# Editing a nanobody against excinuclease ABC subunit C

The target is excinuclease ABC subunit C from Rhizobiaceae, possibly a single domain of it.

Target sequence: MSGFVYMMSDKPRGVIYTGVTSDLQGRVWEHRNEVQKGFTSRYNAKLLVWFEQHPNIVLAIRREKSLKRYLRDWKIKLIEGLNPTWLDLYDRIYEIENIYSPHPSSPQWSDYN

Starting nanobody, numbered sequentially along the chain: QVQLQESGGGLVQPGGSLRLSCAASGFTFSDNQMYWVRQAPEKGLEWVSVINWDGEIKYYADSVKGRFTVSRDNAKNTLYLQMNSLKPEDAAQYYCAKLQVTDSGSIRSVRGQGTQVTVSS

Here is the predicted structure of the unmutated complex.
Amino acid sequence: MSGFVYMMSDKPRGVIYTGVTSDLQGRVWEHRNEVQKGFTSRYNAKLLVWFEQHPNIVLAIRREKSLKRYLRDWKIKLIEGLNPTWLDLYDRIYEIENIYSPHPSSPQWSDYN
Amino acid sequence: QVQLQESGGGLVQPGGSLRLSCAASGFTFSDNQMYWVRQAPEKGLEWVSVINWDGEIKYYADSVKGRFTVSRDNAKNTLYLQMNSLKPEDAAQYYCAKLQVTDSGSIRSVRGQGTQVTVSS
Repeated sequence: MSGFVYMMSDKPRGVIYTGVTSDLQGRVWEHRNEVQKGFTSRYNAKLLVWFEQHPNIVLAIRREKSLKRYLRDWKIKLIEGLNPTWLDLYDRIYEIENIYSPHPSSPQWSDYN
Repeated sequence: QVQLQESGGGLVQPGGSLRLSCAASGFTFSDNQMYWVRQAPEKGLEWVSVINWDGEIKYYADSVKGRFTVSRDNAKNTLYLQMNSLKPEDAAQYYCAKLQVTDSGSIRSVRGQGTQVTVSS
């Protein structure tokens, strides 16, 4: 089961929340709907602006712990390397969920369908 | 204007080795997770390997684990794939790639023209 490290924000170069989950779509939905009180509800950080897929949750957790110690400028560089305009990626999560599956039809590795 | 240019492919016998290179320009290479993917004739693209921006984290497809090694040199904006113990099933066009969010919000791979690896006795 894949693990995801992800970052939420409220606006381009705004606040940055770093999280980890085995269910990216469900966890981001929870942030967007303020199901649990915390950083993202306090700072209105509802945009999914960055992600990194890992083969399993254990590897993702190790990565997330490292990223939480990153300087803000380093996190901004990560985000802008993937997503220069800080667009909300929530509705596009299905495009990334099979990155480590070696199926020829994985969306991000095939021509546009 | 992301540009990726793969090189180092060629003809090799089974069991042989090749080292692929990918020259990158038009983006901040050191900020980007990079991928190797390949495509055999009449097949779709297959993910081969991924390396994070500082080279600390590397993953491989099961079919190449133990035989291929990905690396990067951020000072030279270059990605590498060392391929050892090559098999006929490794014959493919090899591409380096990055993921990019487009202006429309789509998540796409951006890849170069590729380099051909041929394995035959």

All structures and outcomes here are computed rather than measured, and real binding may differ.

## Design 1: V to N at position 101, S to I at position 106

Q: The reference, meaning the best design so far, is initially the starting nanobody. Its CDR3 residue V101 shares a backbone hydrogen bond with target L82 and rests against L82, N83 and L89, while its S106 grazes target R92 and E95. Do N101 and I106 together raise, lower or preserve binding?

A: They sharply lower predicted binding, leaving no reliable pose. Polar asparagine may suit the target's leucines poorly, but either edit could be responsible.

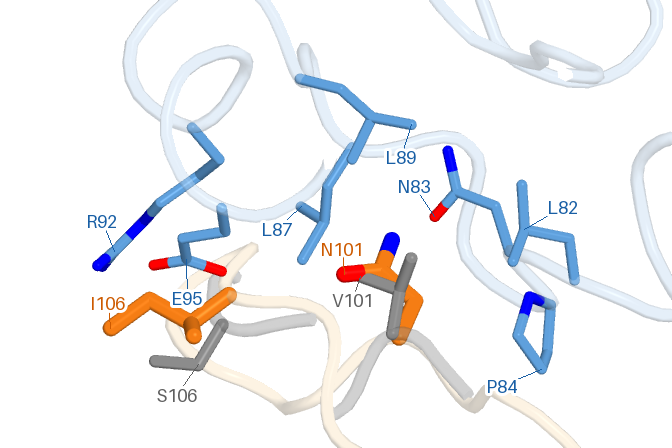
V to N at position 101 and S to I at position 106 are overlaid on the reference, with old side chains gray, new ones orange and target residues, including L82 and R92, blue. These views use one predicted model apiece and draw its polar contacts as dashes; a bond that most other predictions lack is treated as absent in the text.

## Design 2: K to L at position 98, V to L at position 101

Q: In CDR3, K98 hydrogen-bonds to the backbone of target G81, next to where V101 meets target L82. With leucine at both positions, does the nanobody bind more or less avidly?

A: Much less avidly, the prediction suggests, and the binder cannot be placed with confidence. Leucine cannot make lysine's side-chain hydrogen bond and may be too large for valine's site, though the two effects are not separated.

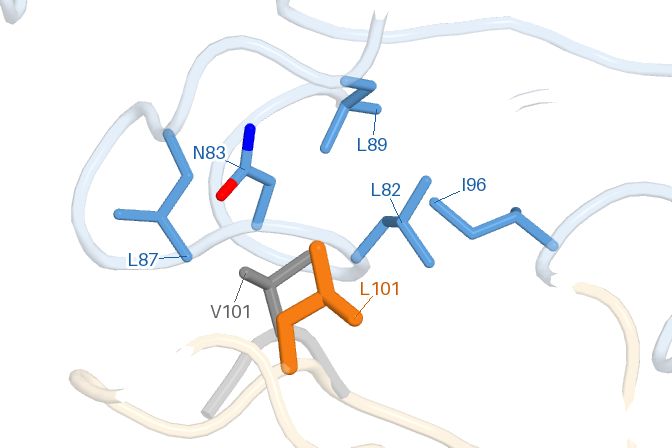
V to L at position 101 is shown with target L82, N83, L87 and L89.

## Design 3: D to F at position 31

Q: Binder D31, in CDR1, lies against target K77. Does phenylalanine here raise binding?

A: It does, by a large predicted margin, and this design becomes the reference. F31 touches target W74, K77 and L78. Elsewhere, binder D54 and E56 gain salt bridges to target R63, while CDR3 loses backbone hydrogen bonds to target R92 and E95. The benefit could come from covering a largely hydrophobic helix face or from removing a charge beside it.

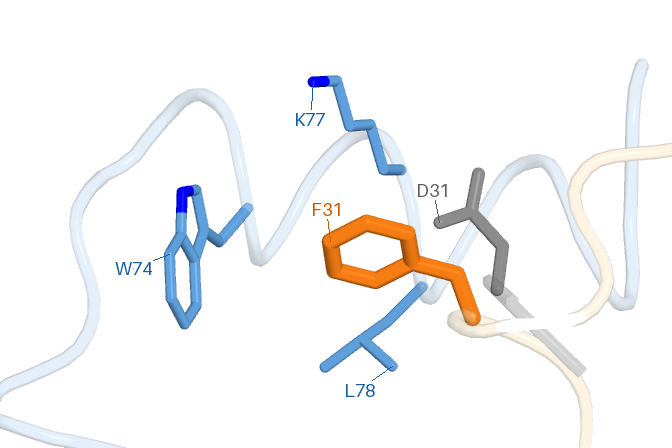
D to F at position 31 is shown with target W74, K77 and L78.

## Design 4: V to H at position 101

Q: Binder V101 sits among target L82, N83 and L89, its backbone bonded to that of L82. How would you characterise the impact of histidine on the bound state?

A: The modelled bound state is strongly destabilised, and no dependable pose emerges. Replacing V101 is thus enough to do the damage alone. The site probably needs a compact hydrophobic side chain, which also fits the asparagine and leucine designs.

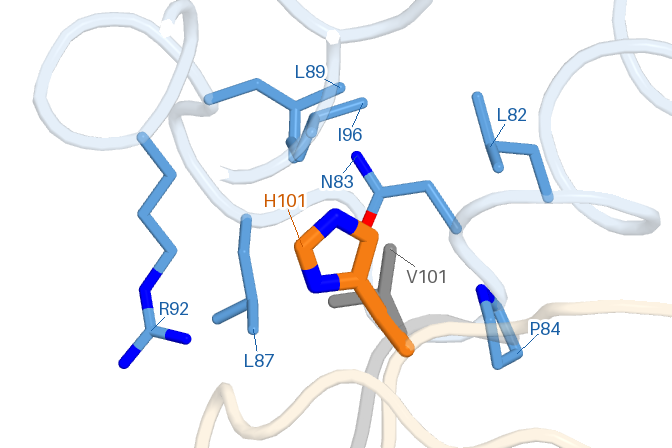
V to H at position 101 is shown with target L82, N83, L87 and L89.

## Design 5: I to S at position 107

Q: In CDR3, I107 leans on target R92 and I96. What is your verdict on serine: a help, a hindrance or neither?

A: A major hindrance to predicted binding. S107 only brushes target E95, I96 and Q108, and binder Q33 loses its hydrogen bond to target Y100. Small, polar serine likely leaves bare the nonpolar surface that isoleucine covers.

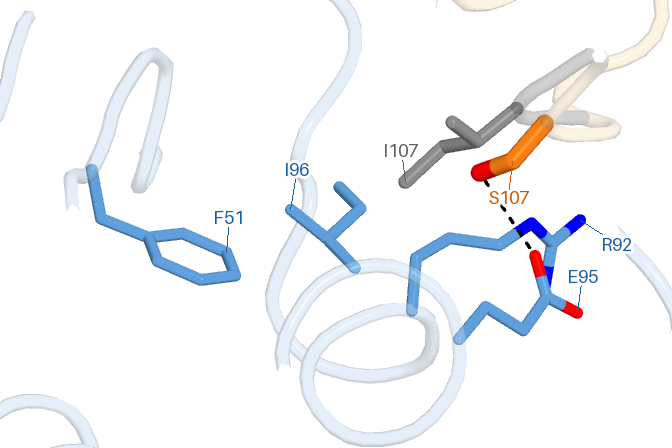
I to S at position 107 is shown with target F51, R92, E95 and I96.

## Design 6: F to N at position 31

Q: Binder F31 covers target W74, K77 and L78. Does asparagine raise, lower or preserve binding?

A: It roughly preserves predicted binding, and the reference keeps F31. N31 touches only target K77, and the salt bridges to target R63 disappear, so neither the ring nor those bridges look essential. The earlier gain probably owes more to removing aspartate's charge, although the contacts do not show why that charge is costly beside a lysine.

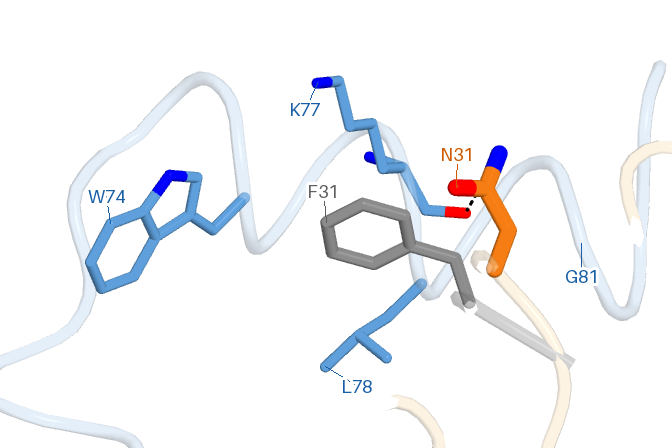
F to N at position 31 is shown with target W74, K77, L78 and G81.

## Design 7: W to F at position 53, I to Y at position 57

Q: In CDR2, W53 contacts target W50, E52, R63, L67, Y70 and L78, and I57 contacts target H54. With F53 and Y57, does the nanobody bind more or less avidly?

A: More avidly, according to the model, and both edits enter the reference. F53 retains target R63, L67, Y70 and L78, while Y57 reaches target H54, L59 and R63. Binder D54 gains a hydrogen bond to target Y70. The smaller ring may fit more comfortably while tyrosine covers more surface, but neither edit can be credited alone.

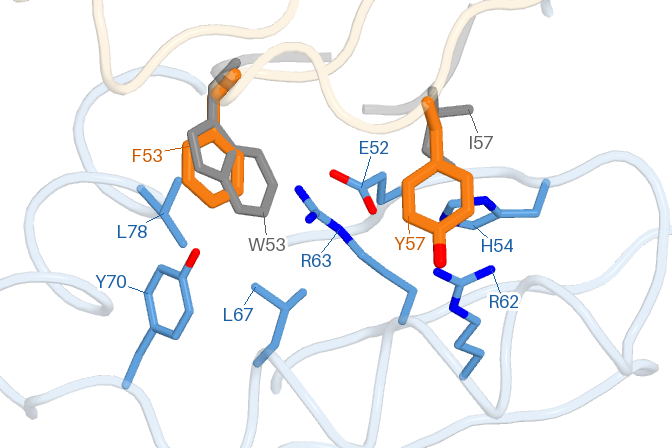
W to F at position 53 and I to Y at position 57 are shown with target H54, R63, L67, Y70 and L78.

## Design 8: Q to I at position 100

Q: The binder's Q100, in CDR3, rests on target P84. Does isoleucine raise binding?

A: It doesn't; predicted binding is flat, and Q100 stays. I100 meets the same proline, which apparently accepts polar and nonpolar neighbours alike.

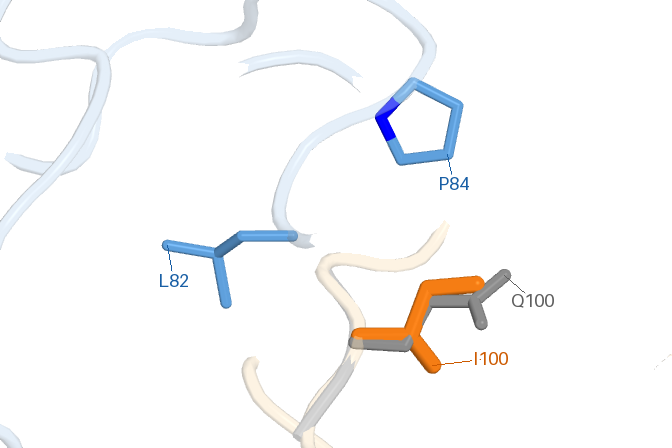
Q to I at position 100 is shown with target L82 and P84.

## Design 9: L to Y at position 99

Q: In CDR3, L99 nestles against target I99, Q108 and W109. How does tyrosine affect the bound state?

A: The bound state is predicted to be destabilised, so L99 stays. Y99 instead contacts target F51 and I96 and hydrogen-bonds to target Q53 and the E97 backbone. Meanwhile, binder Q33 and S109 lose hydrogen bonds to target Y100 and Q108, respectively. The larger side chain's new contacts seem not to repay those it disrupts.

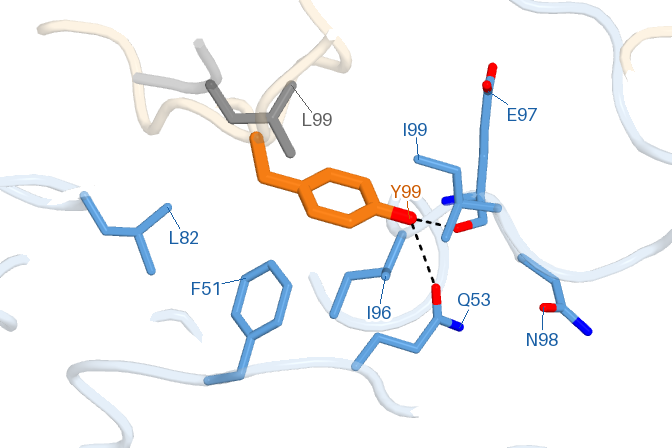
L to Y at position 99 is shown with target F51, Q53, I96, E97 and I99.

## Design 10: F to L at position 53, I to R at position 107

Q: Binder F53 lies against target R63, L67, Y70 and L78, and binder I107 against target R92 and I96. Are L53 and R107 together a help, a hindrance or neither?

A: A severe hindrance in the prediction, which finds no trustworthy placement. Arginine may be repelled by target R92, and leucine may cover less than the ring does. Their shares of the loss are unknown.

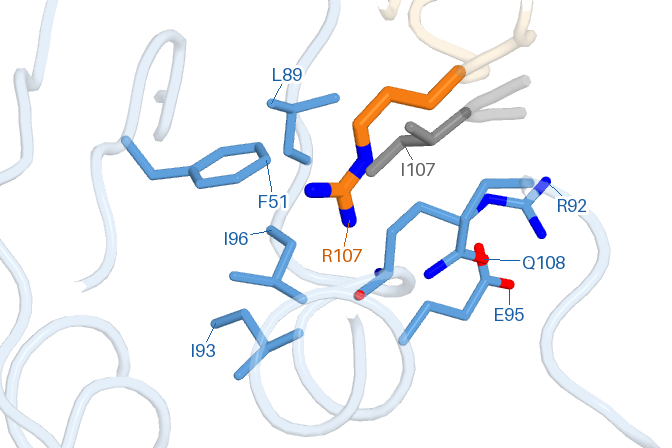
I to R at position 107 is overlaid on the reference beside target F51, R92, E95 and I96.

## Design 11: Y to P at position 35

Q: In CDR1, Y35 touches target Y100 and W109. Does proline raise, lower or preserve binding?

A: It is expected to preserve it, and Y35 stays. P35 keeps only target Y100, but the binder's framework L45 gains a backbone hydrogen bond with target W109 and contact with target D111. These may offset the lost packing.

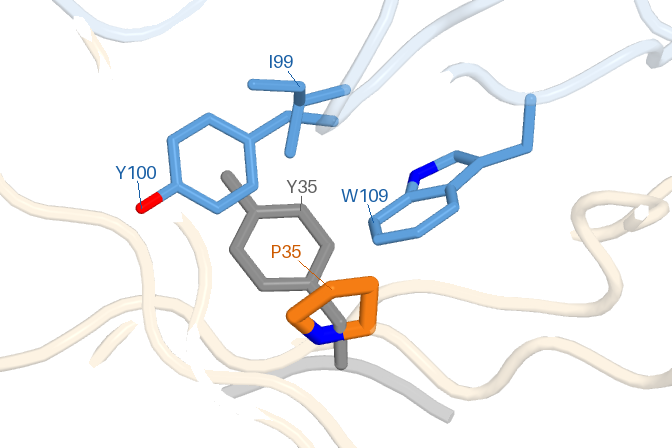
Y to P at position 35 is shown with target I99, Y100 and W109.

## Design 12: F to P at position 31, D to E at position 103

Q: Binder F31 meets target W74, K77 and L78, while D103 in CDR3 skims target T85 and L87. With P31 and E103, does the nanobody bind more or less avidly?

A: Apparently neither; computed binding looks unchanged, and the reference stands. P31 keeps the ring's partners, and E103 hardly reaches target L87. This fits the idea that position 31 accepts varied uncharged residues.

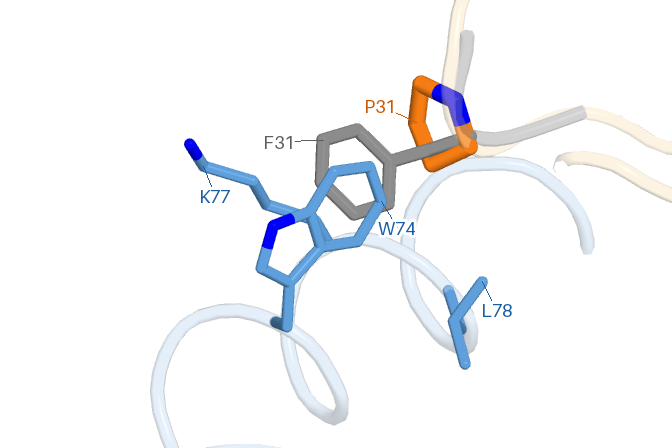
F to P at position 31 is shown with target W74, K77 and L78.

## Design 13: N to T at position 52

Q: In CDR2, N52 makes only glancing contact with target E52 and R63. Does threonine raise binding?

A: It does in the model, and T52 joins the reference. It settles against target E52, although binder F53 loses contact with target R63 and hydrogen bonds to target Y70 and Q108 disappear. Threonine's branched shape may fit more snugly, but the contacts explain the gain only partly.

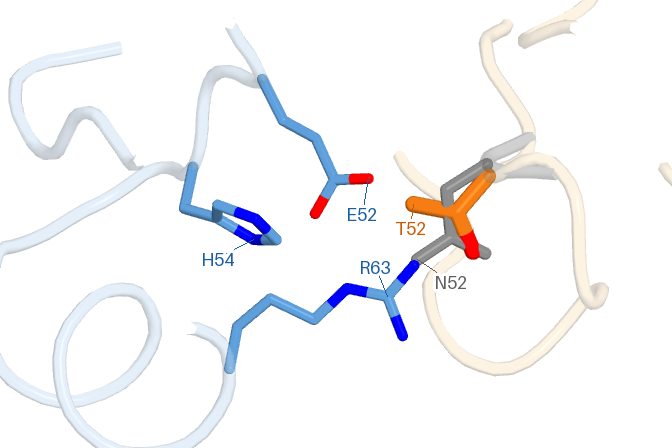
N to T at position 52 is shown with target E52, H54 and R63.

## Design 14: T to I at position 102

Q: In CDR3, T102 scarcely reaches target L87. What is the impact of isoleucine on the bound state?

A: Its predicted stability is essentially unaltered, and T102 stays. I102 is just as peripheral, so its hydrophobic bulk probably has little to cover. Binder S104 gains a backbone hydrogen bond to target R92 without evident benefit.

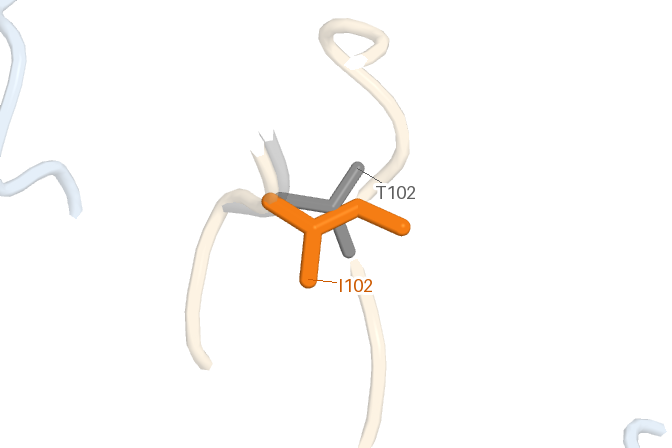
T to I at position 102 is shown, with no target residue near enough to draw.

## Design 15: S to D at position 106

Q: In CDR3, S106 hydrogen-bonds to target R92. Would you call aspartate a help, a hindrance or neither?

A: Neither, really, for predicted binding, so S106 stays. D106 forms a salt bridge with the same arginine, but the cost of stripping water from the charges may cancel the added attraction.

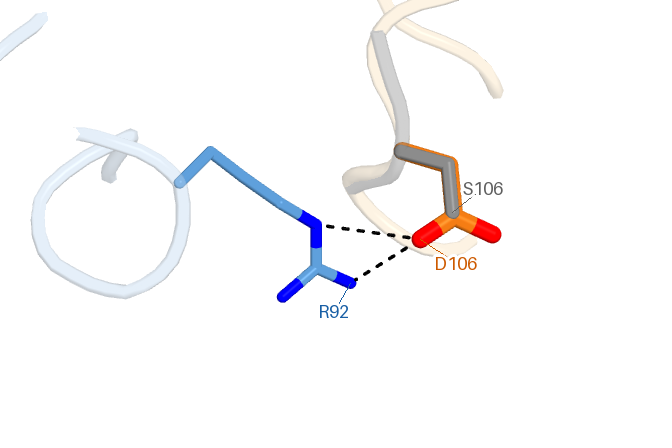
S to D at position 106 is shown with target R92.

## Design 16: S to M at position 109

Q: The binder's S109, in CDR3, sits against target W109. Does methionine raise, lower or preserve binding?

A: It preserves computed binding, and S109 stays. M109 touches the same tryptophan, and its extra length finds no new partner.

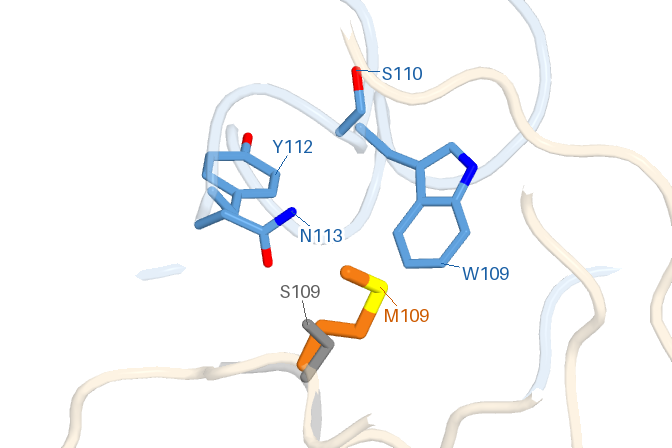
S to M at position 109 is shown with target W109, S110, Y112 and N113.

## Design 17: S to D at position 109

Q: After aspartate replaces that same serine beside target W109, does the nanobody bind more or less avidly?

A: Neither, it seems; predicted binding holds steady, and the reference stands. D109 also touches target W109, suggesting that this contact depends little on size or charge.

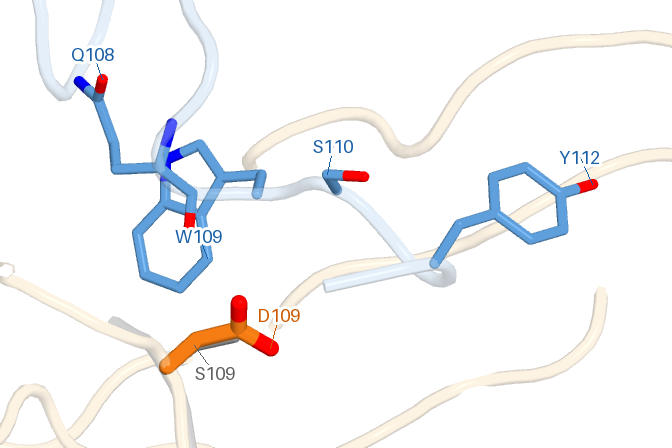
S to D at position 109 is shown with target Q108, W109, S110 and Y112.

## What the target wants from a binder

Design 13 ranks best, with predicted binding far above that of the start. It carries D to F at position 31, N to T at position 52, W to F at position 53 and I to Y at position 57.

Its sequence: QVQLQESGGGLVQPGGSLRLSCAASGFTFSFNQMYWVRQAPEKGLEWVSVITFDGEYKYYADSVKGRFTVSRDNAKNTLYLQMNSLKPEDAAQYYCAKLQVTDSGSIRSVRGQGTQVTVSS

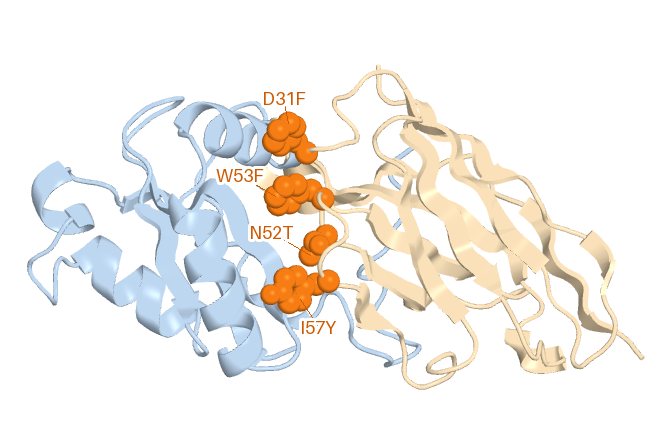
The whole complex shows the target in pale blue and the binder in pale orange, with side chains that differ from the start as orange spheres.

In CDR3, the predictions favor aliphatic side chains of closely matched size: V101 against target L82 and L89, I107 against target R92 and I96, and L99 against target I99 and W109. In CDR1, they favor an uncharged residue at position 31 beside target K77, where phenylalanine, asparagine and proline fare similarly. In CDR2, they favor T52 against target E52, along with the pairing of F53 on target L67, Y70 and L78 and Y57 on target H54 and R63.

The best design also keeps K98 bonded to the backbone of target G81, and its framework V37, L45 and W47 against target W109 or Y100, though none of these is tested alone. Binder positions 35, 100, 102, 103 and 109 tolerate the edits tried without gaining from them, as position 106 does aspartate.

The predictions argue against aspartate at binder position 31, tyrosine at 99, a larger or polar residue at 101, and giving up the hydrophobic side chain at 107. An added hydrogen bond or salt bridge does not by itself signal better predicted binding to this target.